The binder covers a largely helical surface on a TetR/AcrR family transcriptional regulator from Pseudomonadota, where hydrophobic and charged side chains lie among several helices and short stretches of loop. The binder is a nanobody, numbered sequentially along its chain rather than by an antibody scheme. All structures and binding outcomes here are computed, not measured.

Target sequence: MRMPSQNASESAKAAIRAPQRQRGRERVAALLKAGEVVFAEKGFDAATMTEIAAQAKASIGSLYQFFPTKELLADALQTVNGEALSRMLEALGQKSERLTPTELLDCLFQDLSAFLIAHPSFVTLADRPAADKAQKTERRNRMRSQIATLLSRTNPPLPRERADVMAVIILHLMRVSVAVSGETDLPIRDAVLRDLRAMLVRQINEP

Starting nanobody: QVQLQESGGGLVQPGGSLRLSCAASGTGSNFLYAGWYRQAPGKERELVASIIFDIVTNYAESVEGRFTISRDNVKNTLYLQMNSLKPEDTAMYYCRDNNTGSWGQGTQVTVSS

Computed backbone of the complex, before any changes:
């Protein structure tokens, strides 16, 4: 019986692990996508791990292998959503120097609206208590910093102090706008949304 | 019961590099959802970097472009490569396996001339 050398054995183990790593990544991606669908439809509290596993066409045991709790799955999903948002803001940053503050606000609203459609669990998960408070804090601070940087690089640029304030306001008002958009029984909904946007435009142009 | 142990900290001059390692002893830790955190004196513990099964990495803005998180599932080890170190990176660094909730004991990183 031939014993493989240590170098050959480690190379063989590495080669075997490459397909296993890809299958694991695909399973995790499918579980995260399923979680997003269920959280967006039912909210965090009503969603169950059994429903998420079924949505992913996975066993409940397979789901628990990767995410032991609903809270941890939600935190992981919100980290994925936060990275996608960060990439969107970076892309907008490539053109912010060519935009006035009002034009940047228009682009930001359009891009944030598209982001929320593509990542429907983002708002649902934003306000719940996080299992990892440091990750939630970092995500919030990063979003605020990136938006402030966009605003401070427009033409003309906002002073950094004003950009910092506006970034916080914009993120809160986007959440308010999402909430108002969902009020199907509100006859003045469009007027409220229009006025919220007008408030931001006035504020961004304030000295 | 999982115990995590960081290593690779130390004293380094500004502009230098360090590589932190986090090894798990016991069973149950796989670093599929894991991160590096730091705490400077008088400050709250903050996220430095996190990783989800090699699909997504996330970095604090203050370390973006300078630090790289990675894992080696063969060695069951989480890494943080730290380049272009600055005095404000001085802190106790902790690893966490977020799925188990386990924390390491910490390794000191000190950046000073």

Each candidate mutates the running best, initially this starting nanobody, and is compared with it.

## Candidate 1

Problem: What follows from Y to S at position 33 in CDR1 and N to W at position 99 in CDR3?

Solution: Predicted affinity is lower, with no reliable pose. Binder Y33 originally packs against target D75 and A76 and hydrogen-bonds to Q135, while binder N99 meets target P68 and the F66 backbone. Serine may leave a gap, or tryptophan may crowd the loop.

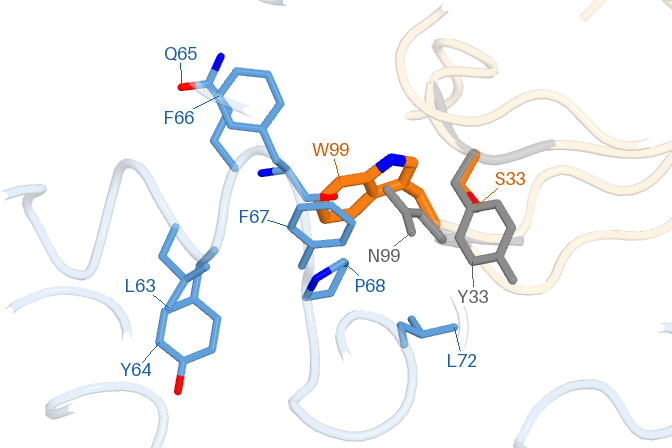
Binder S33 and W99 are laid onto the earlier pose near target F66, P68 and L72, with old side chains gray, new ones orange and target residues blue. Only one of the repeated predictions is pictured each time, with dashes for its possible hydrogen bonds; the text follows the consensus of the predictions, so the two can differ.

## Candidate 2

Problem: How does N to F at position 58, in CDR2, fare?

Solution: It is predicted to weaken binding, and the model finds no dependable pose. Binder N58 only grazes target T79, E83, E138 and R142. Such faint contacts explain little, though a bulky nonpolar ring may suit these polar surroundings poorly.

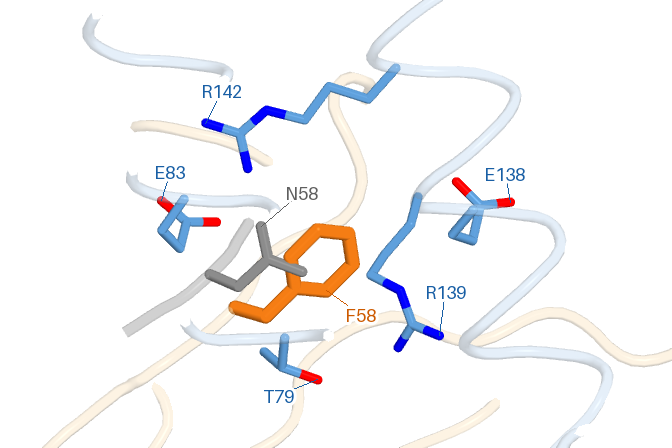
N to F at binder position 58, with target T79, E83, E138 and R142.

## Candidate 3

Problem: What does I to E at position 52, also in CDR2, do?

Solution: Predicted affinity falls and the pose becomes uncertain. Binder I52 rests on target A76 and T79. Glutamate would probably have to shed water there, with neither residue offering a compensating charge.

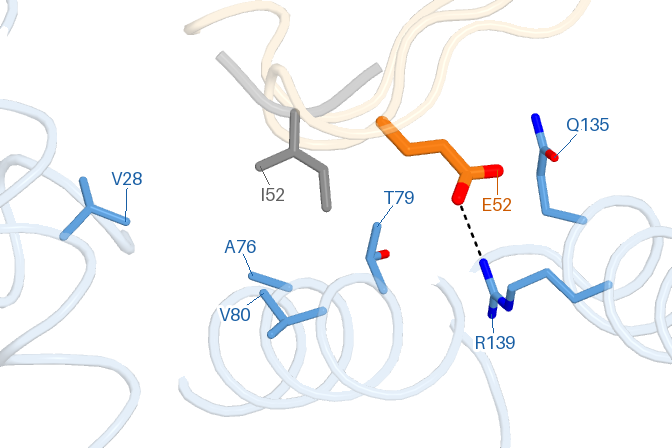
I to E at binder position 52, with target A76, T79 and V80.

## Candidate 4

Problem: What happens with L to F at position 32 in CDR1 and V to A at position 56 in CDR2?

Solution: The pair is predicted to strengthen binding and becomes the running best. Binder L32 touches only target F66, whereas F32 reaches V28, F66 and F67. Binder A56 gives up valine's packing on target V80 and E83, merely brushing V80. Fuller coverage of the hydrophobic patch is a plausible cause, but neither mutation is tested alone.

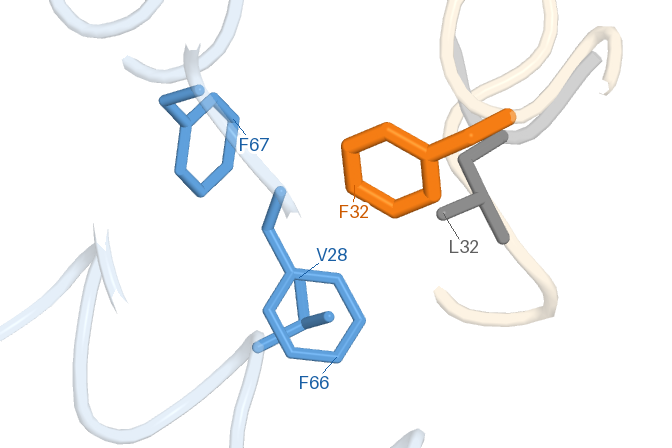
L to F at binder position 32, with target V28, F66 and F67.

## Candidate 5

Problem: What comes of F to E at position 32 and T to M at position 57, in CDR2?

Solution: Predicted affinity is far lower, and no convincing pose emerges. Glutamate puts a charge where binder F32 covers target V28, F66 and F67, which is likely costly. Binder T57 only skims target E83, so methionine's share is unclear.

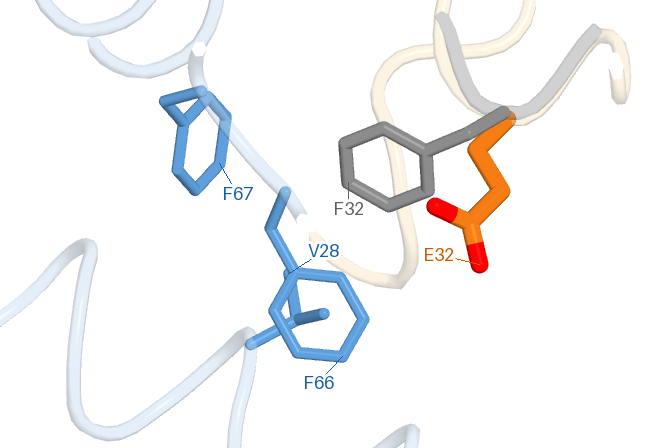
F to E at binder position 32, laid onto the earlier pose beside target V28, F66 and F67.

## Candidate 6

Problem: How do F to L at position 32 and I to L at position 55, in CDR2, compare with the running best?

Solution: They are predicted to weaken binding. Binder L32 retains target F66 but loses V28 and F67. Binder L55 keeps target R25 and V28 and adds A29, while framework V74 picks up target R17. Losing the ring at position 32 seems to outweigh these additions.

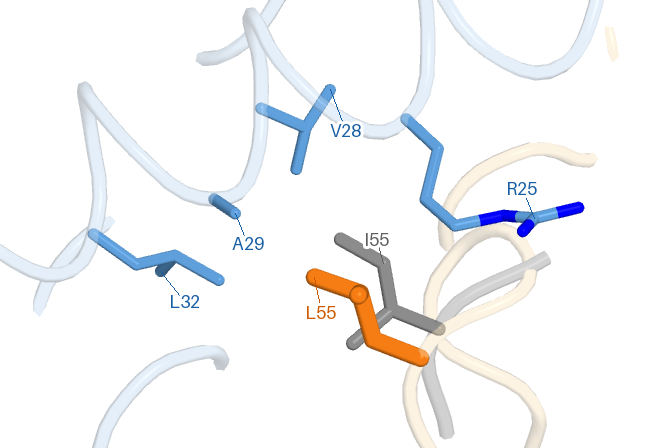
I to L at binder position 55, with target R25, V28, A29 and L32.

## Candidate 7

Problem: What is the effect of T to S at position 100 and G to N at position 101, both in CDR3?

Solution: Predicted affinity is higher, and both mutations carry forward. Neither position touches the target consistently, before or after, although framework L47 gains packing on target A134. Direct contacts do not explain the result; a change in loop shape might.

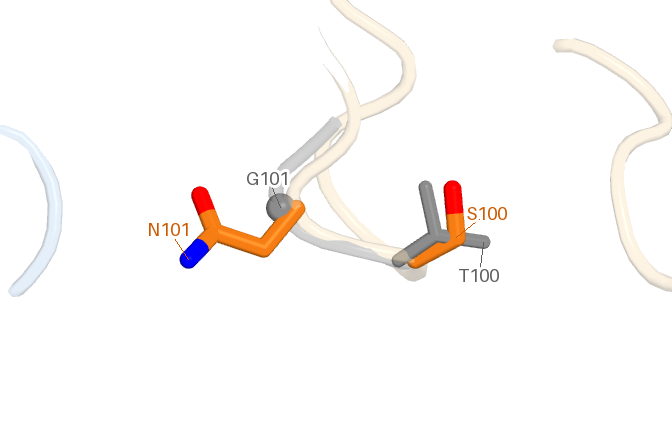
T to S at binder position 100 and G to N at position 101, with no target residue near enough to draw.

## Candidate 8

Problem: What does N to V at position 99 bring?

Solution: It is predicted to strengthen binding greatly, giving a new running best. Binder V99 gives up asparagine's hydrogen bond to the target F66 backbone, keeps P68 and adds L72. A compact hydrophobic side chain apparently suits this nonpolar pair.

Other contacts shift too. Binder Y33 trades packing on target D75 for a hydrogen bond to the A76 backbone, binder I55 gains target A29 and L32, and binder N98 loses its hydrogen bond to target D132.

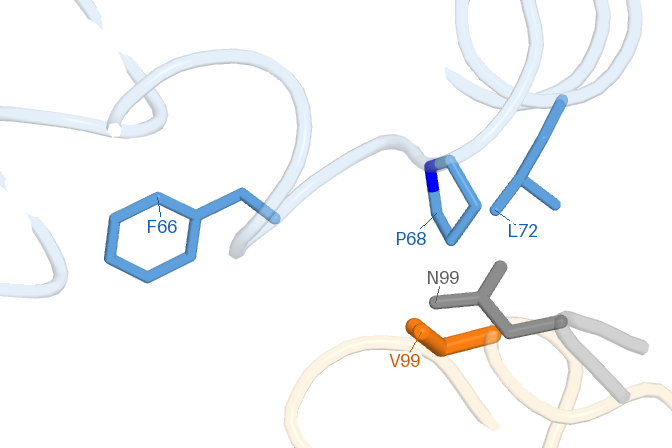
N to V at binder position 99, with target F66, P68 and L72.

## Candidate 9

Problem: What follows from Y to F at position 33, A to V at position 56 and N to T at position 98?

Solution: Predicted affinity drops sharply, leaving no reliable pose. Phenylalanine lacks the hydroxyl available to binder Y33 for hydrogen bonding with target Q135 and the A76 backbone. Valine adds bulk where binder A56 now sits against target T79 and V80. Either could matter, while binder N98 has only marginal contacts to lose.

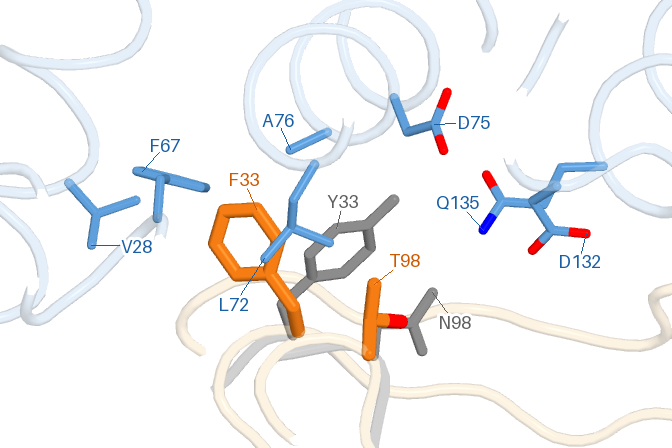
Y to F at binder position 33 and N to T at position 98, laid onto the earlier pose near target A76, D132 and Q135.

## Candidate 10

Problem: How do F to L at position 53, V to I at position 99 and N to G at position 101 fare?

Solution: Together they are predicted to weaken binding severely, and the model cannot place the nanobody with confidence. Leucine removes the CDR2 ring lying on target G24, R25 and V28, and isoleucine may overfill the spot beside target P68 and L72. Binder N101 has no stable contact. The individual effects cannot be separated.

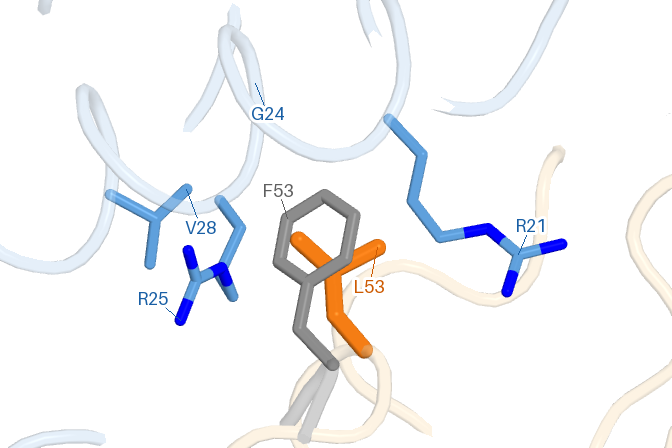
F to L at binder position 53, laid onto the earlier pose beside target G24, R25 and V28.

## Candidate 11

Problem: What happens with F to L at position 32 and I to F at position 52?

Solution: Predicted affinity is much lower, with no trustworthy pose. Leucine at binder position 32 has already shown less reach across target V28, F66 and F67. A ring at position 52 may also be too large for the space against target A76 and T79.

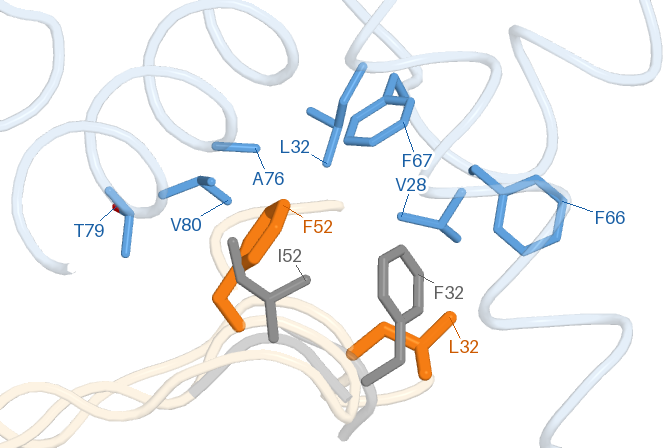
F to L at binder position 32 and I to F at position 52, with target F66, F67, A76 and T79.

## Candidate 12

Problem: What comes of I to V at position 55, T to R at position 57 and V to Y at position 99?

Solution: The trio is predicted to weaken binding substantially. Binder V55 touches target V28 instead of R25, A29 and L32. Binder R57 loses threonine's hydrogen bonds to target E83 and, despite its opposite charge, scarcely reaches it. Binder Y99 keeps target P68 and bonds to the Q65 backbone, but loses L72.

Binder F32 also loses its hydrophobic patch, with binder F53 taking over target F66 and F67. This suggests that the whole nanobody shifts.

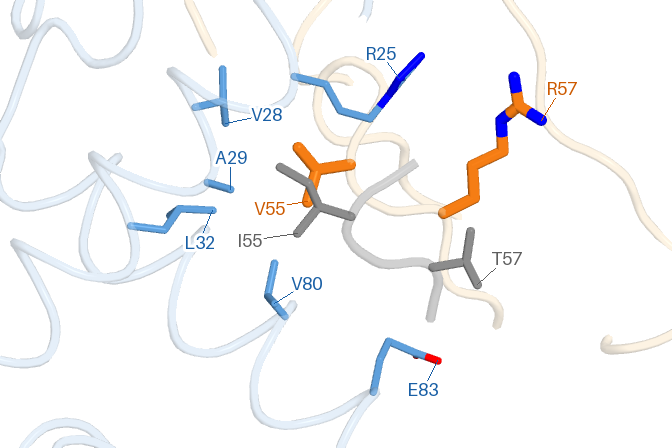
I to V at binder position 55 and T to R at position 57, with target R25, V28, A29 and E83.

## Candidate 13

Problem: What results from F to W at position 32, I to V at position 52 and F to Y at position 53?

Solution: Predicted affinity rises, and all three enter the running best. Binder W32 still covers target V28, F66 and F67, and binder Y53 still lies on target G24, R25 and V28. The smaller V52 keeps target T79 but releases A76.

Elsewhere, binder Y33 regains target D75, binder I55 exchanges target L32 for V80, and binder R71 no longer sits near the like-charged target R21. Larger rings and relieved repulsion may help, but no single mutation can be credited.

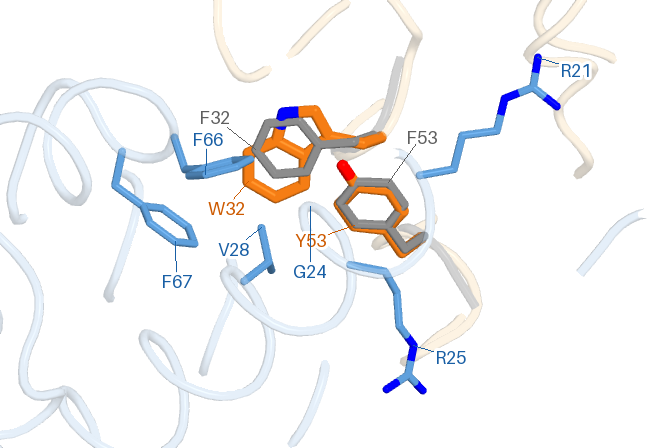
F to W at binder position 32 and F to Y at position 53, with target R25, V28, F66 and F67.

## Candidate 14

Problem: How do Y to L at position 33 and Y to F at position 53 fare?

Solution: Predicted affinity is far lower, and the pose is unresolved. Binder Y33 packs on target L72, D75 and A76 and hydrogen-bonds to the backbone of the last two, which leucine's side chain cannot do. Since earlier running bests accommodate F53, position 33 is the likelier cause.

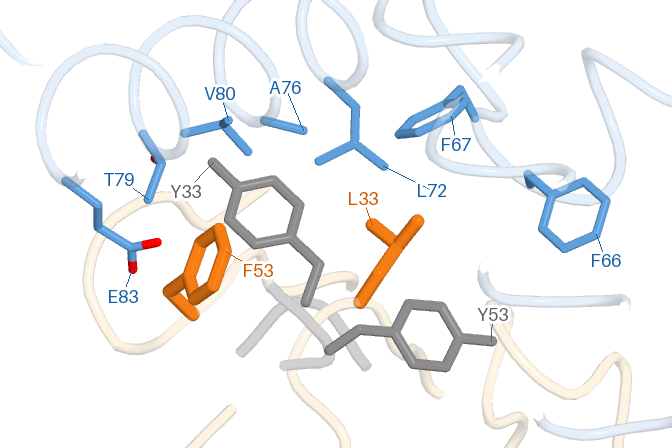
Y to L at binder position 33 and Y to F at position 53, with target F66, L72 and A76.

## Candidate 15

Problem: What follows from A to P at position 56, T to E at position 57 and N to Q at position 58?

Solution: These are predicted to weaken binding greatly, with no credible pose. Binder A56 packs on target T79, V80 and E83, binder T57 hydrogen-bonds to target E83, and binder N58 now bonds to the target T79 backbone. Proline could distort this stretch, glutamate could repel E83, and glutamine could overreach.

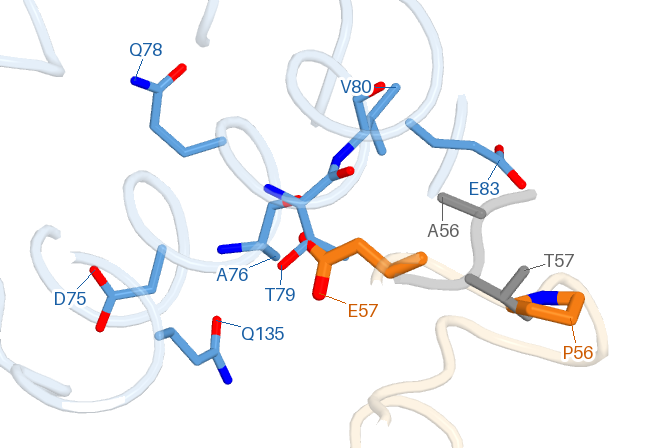
A to P at binder position 56 and T to E at position 57, laid onto the earlier pose near target T79, V80 and E83.

## Candidate 16

Problem: What do D to N at position 54 and N to K at position 58 do?

Solution: Predicted affinity falls steeply. Binder N54 replaces a salt bridge to target R25 with a hydrogen bond and packing. Binder K58 loses target T79 and brings its positive charge near target R139. Binder Y33 also loses target D75, and framework Y37 its hydrogen bond to target D132. Both charge changes look unfavorable.

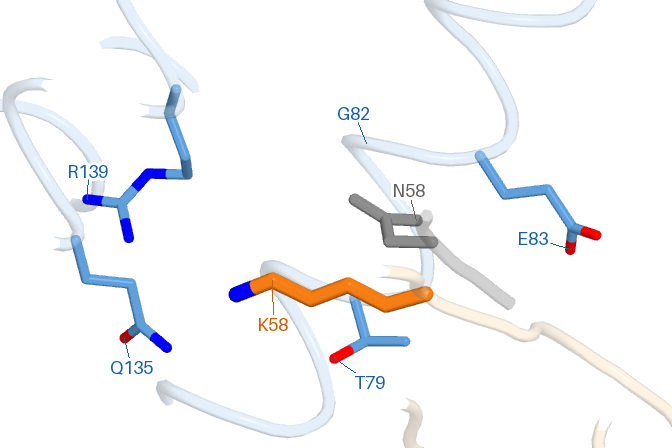
N to K at binder position 58, with target T79, E83 and R139.

## What this target wants

Candidate 13 is the overall best, with a confidently modelled interface and far higher predicted affinity than the start.

Final nanobody: QVQLQESGGGLVQPGGSLRLSCAASGTGSNFWYAGWYRQAPGKERELVASIVYDIATNYAESVEGRFTISRDNVKNTLYLQMNSLKPEDTAMYYCRDNVSNSWGQGTQVTVSS

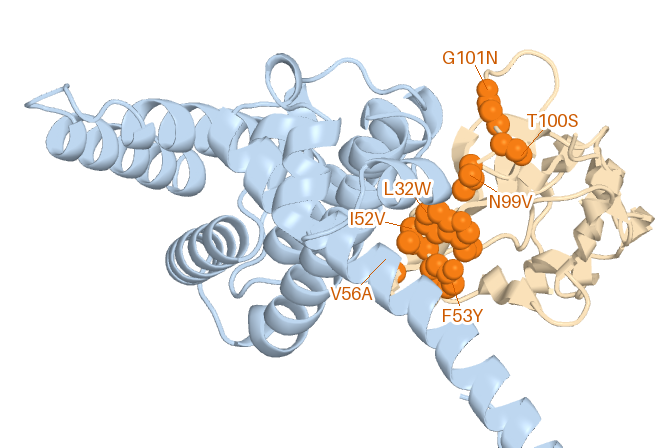
The final complex, with the target pale blue, the binder pale orange and side chains that differ from the start as orange spheres.

The predictions favor an aromatic ring at binder position 32 over target V28, F66 and F67, and another at position 53 along target G24, R25 and V28. They favor tyrosine at position 33 against the target helix carrying D75 and A76, and valine at position 99 on target P68 and L72, the only gain traced to a single mutation.

In CDR2, the preferred pattern is compact nonpolar side chains at positions 52 and 56 and isoleucine at 55. Beside them, binder D54 pairs with target R25, T57 with target E83 and N58 with the target T79 backbone. Unmutated binder residues complete the modelled interface: Y37 and R96 meet target D132, L47 packs on target A134, Q135 and E138, and E61 and E64 meet target R142.

The predictions argue against glutamate at binder position 52 and phenylalanine at 58. Less certainly, because these mutations come in combinations, they disfavor leucine or a charge at 32, replacing Y33, enlarging V99, removing the charge of D54 and placing lysine near target R139.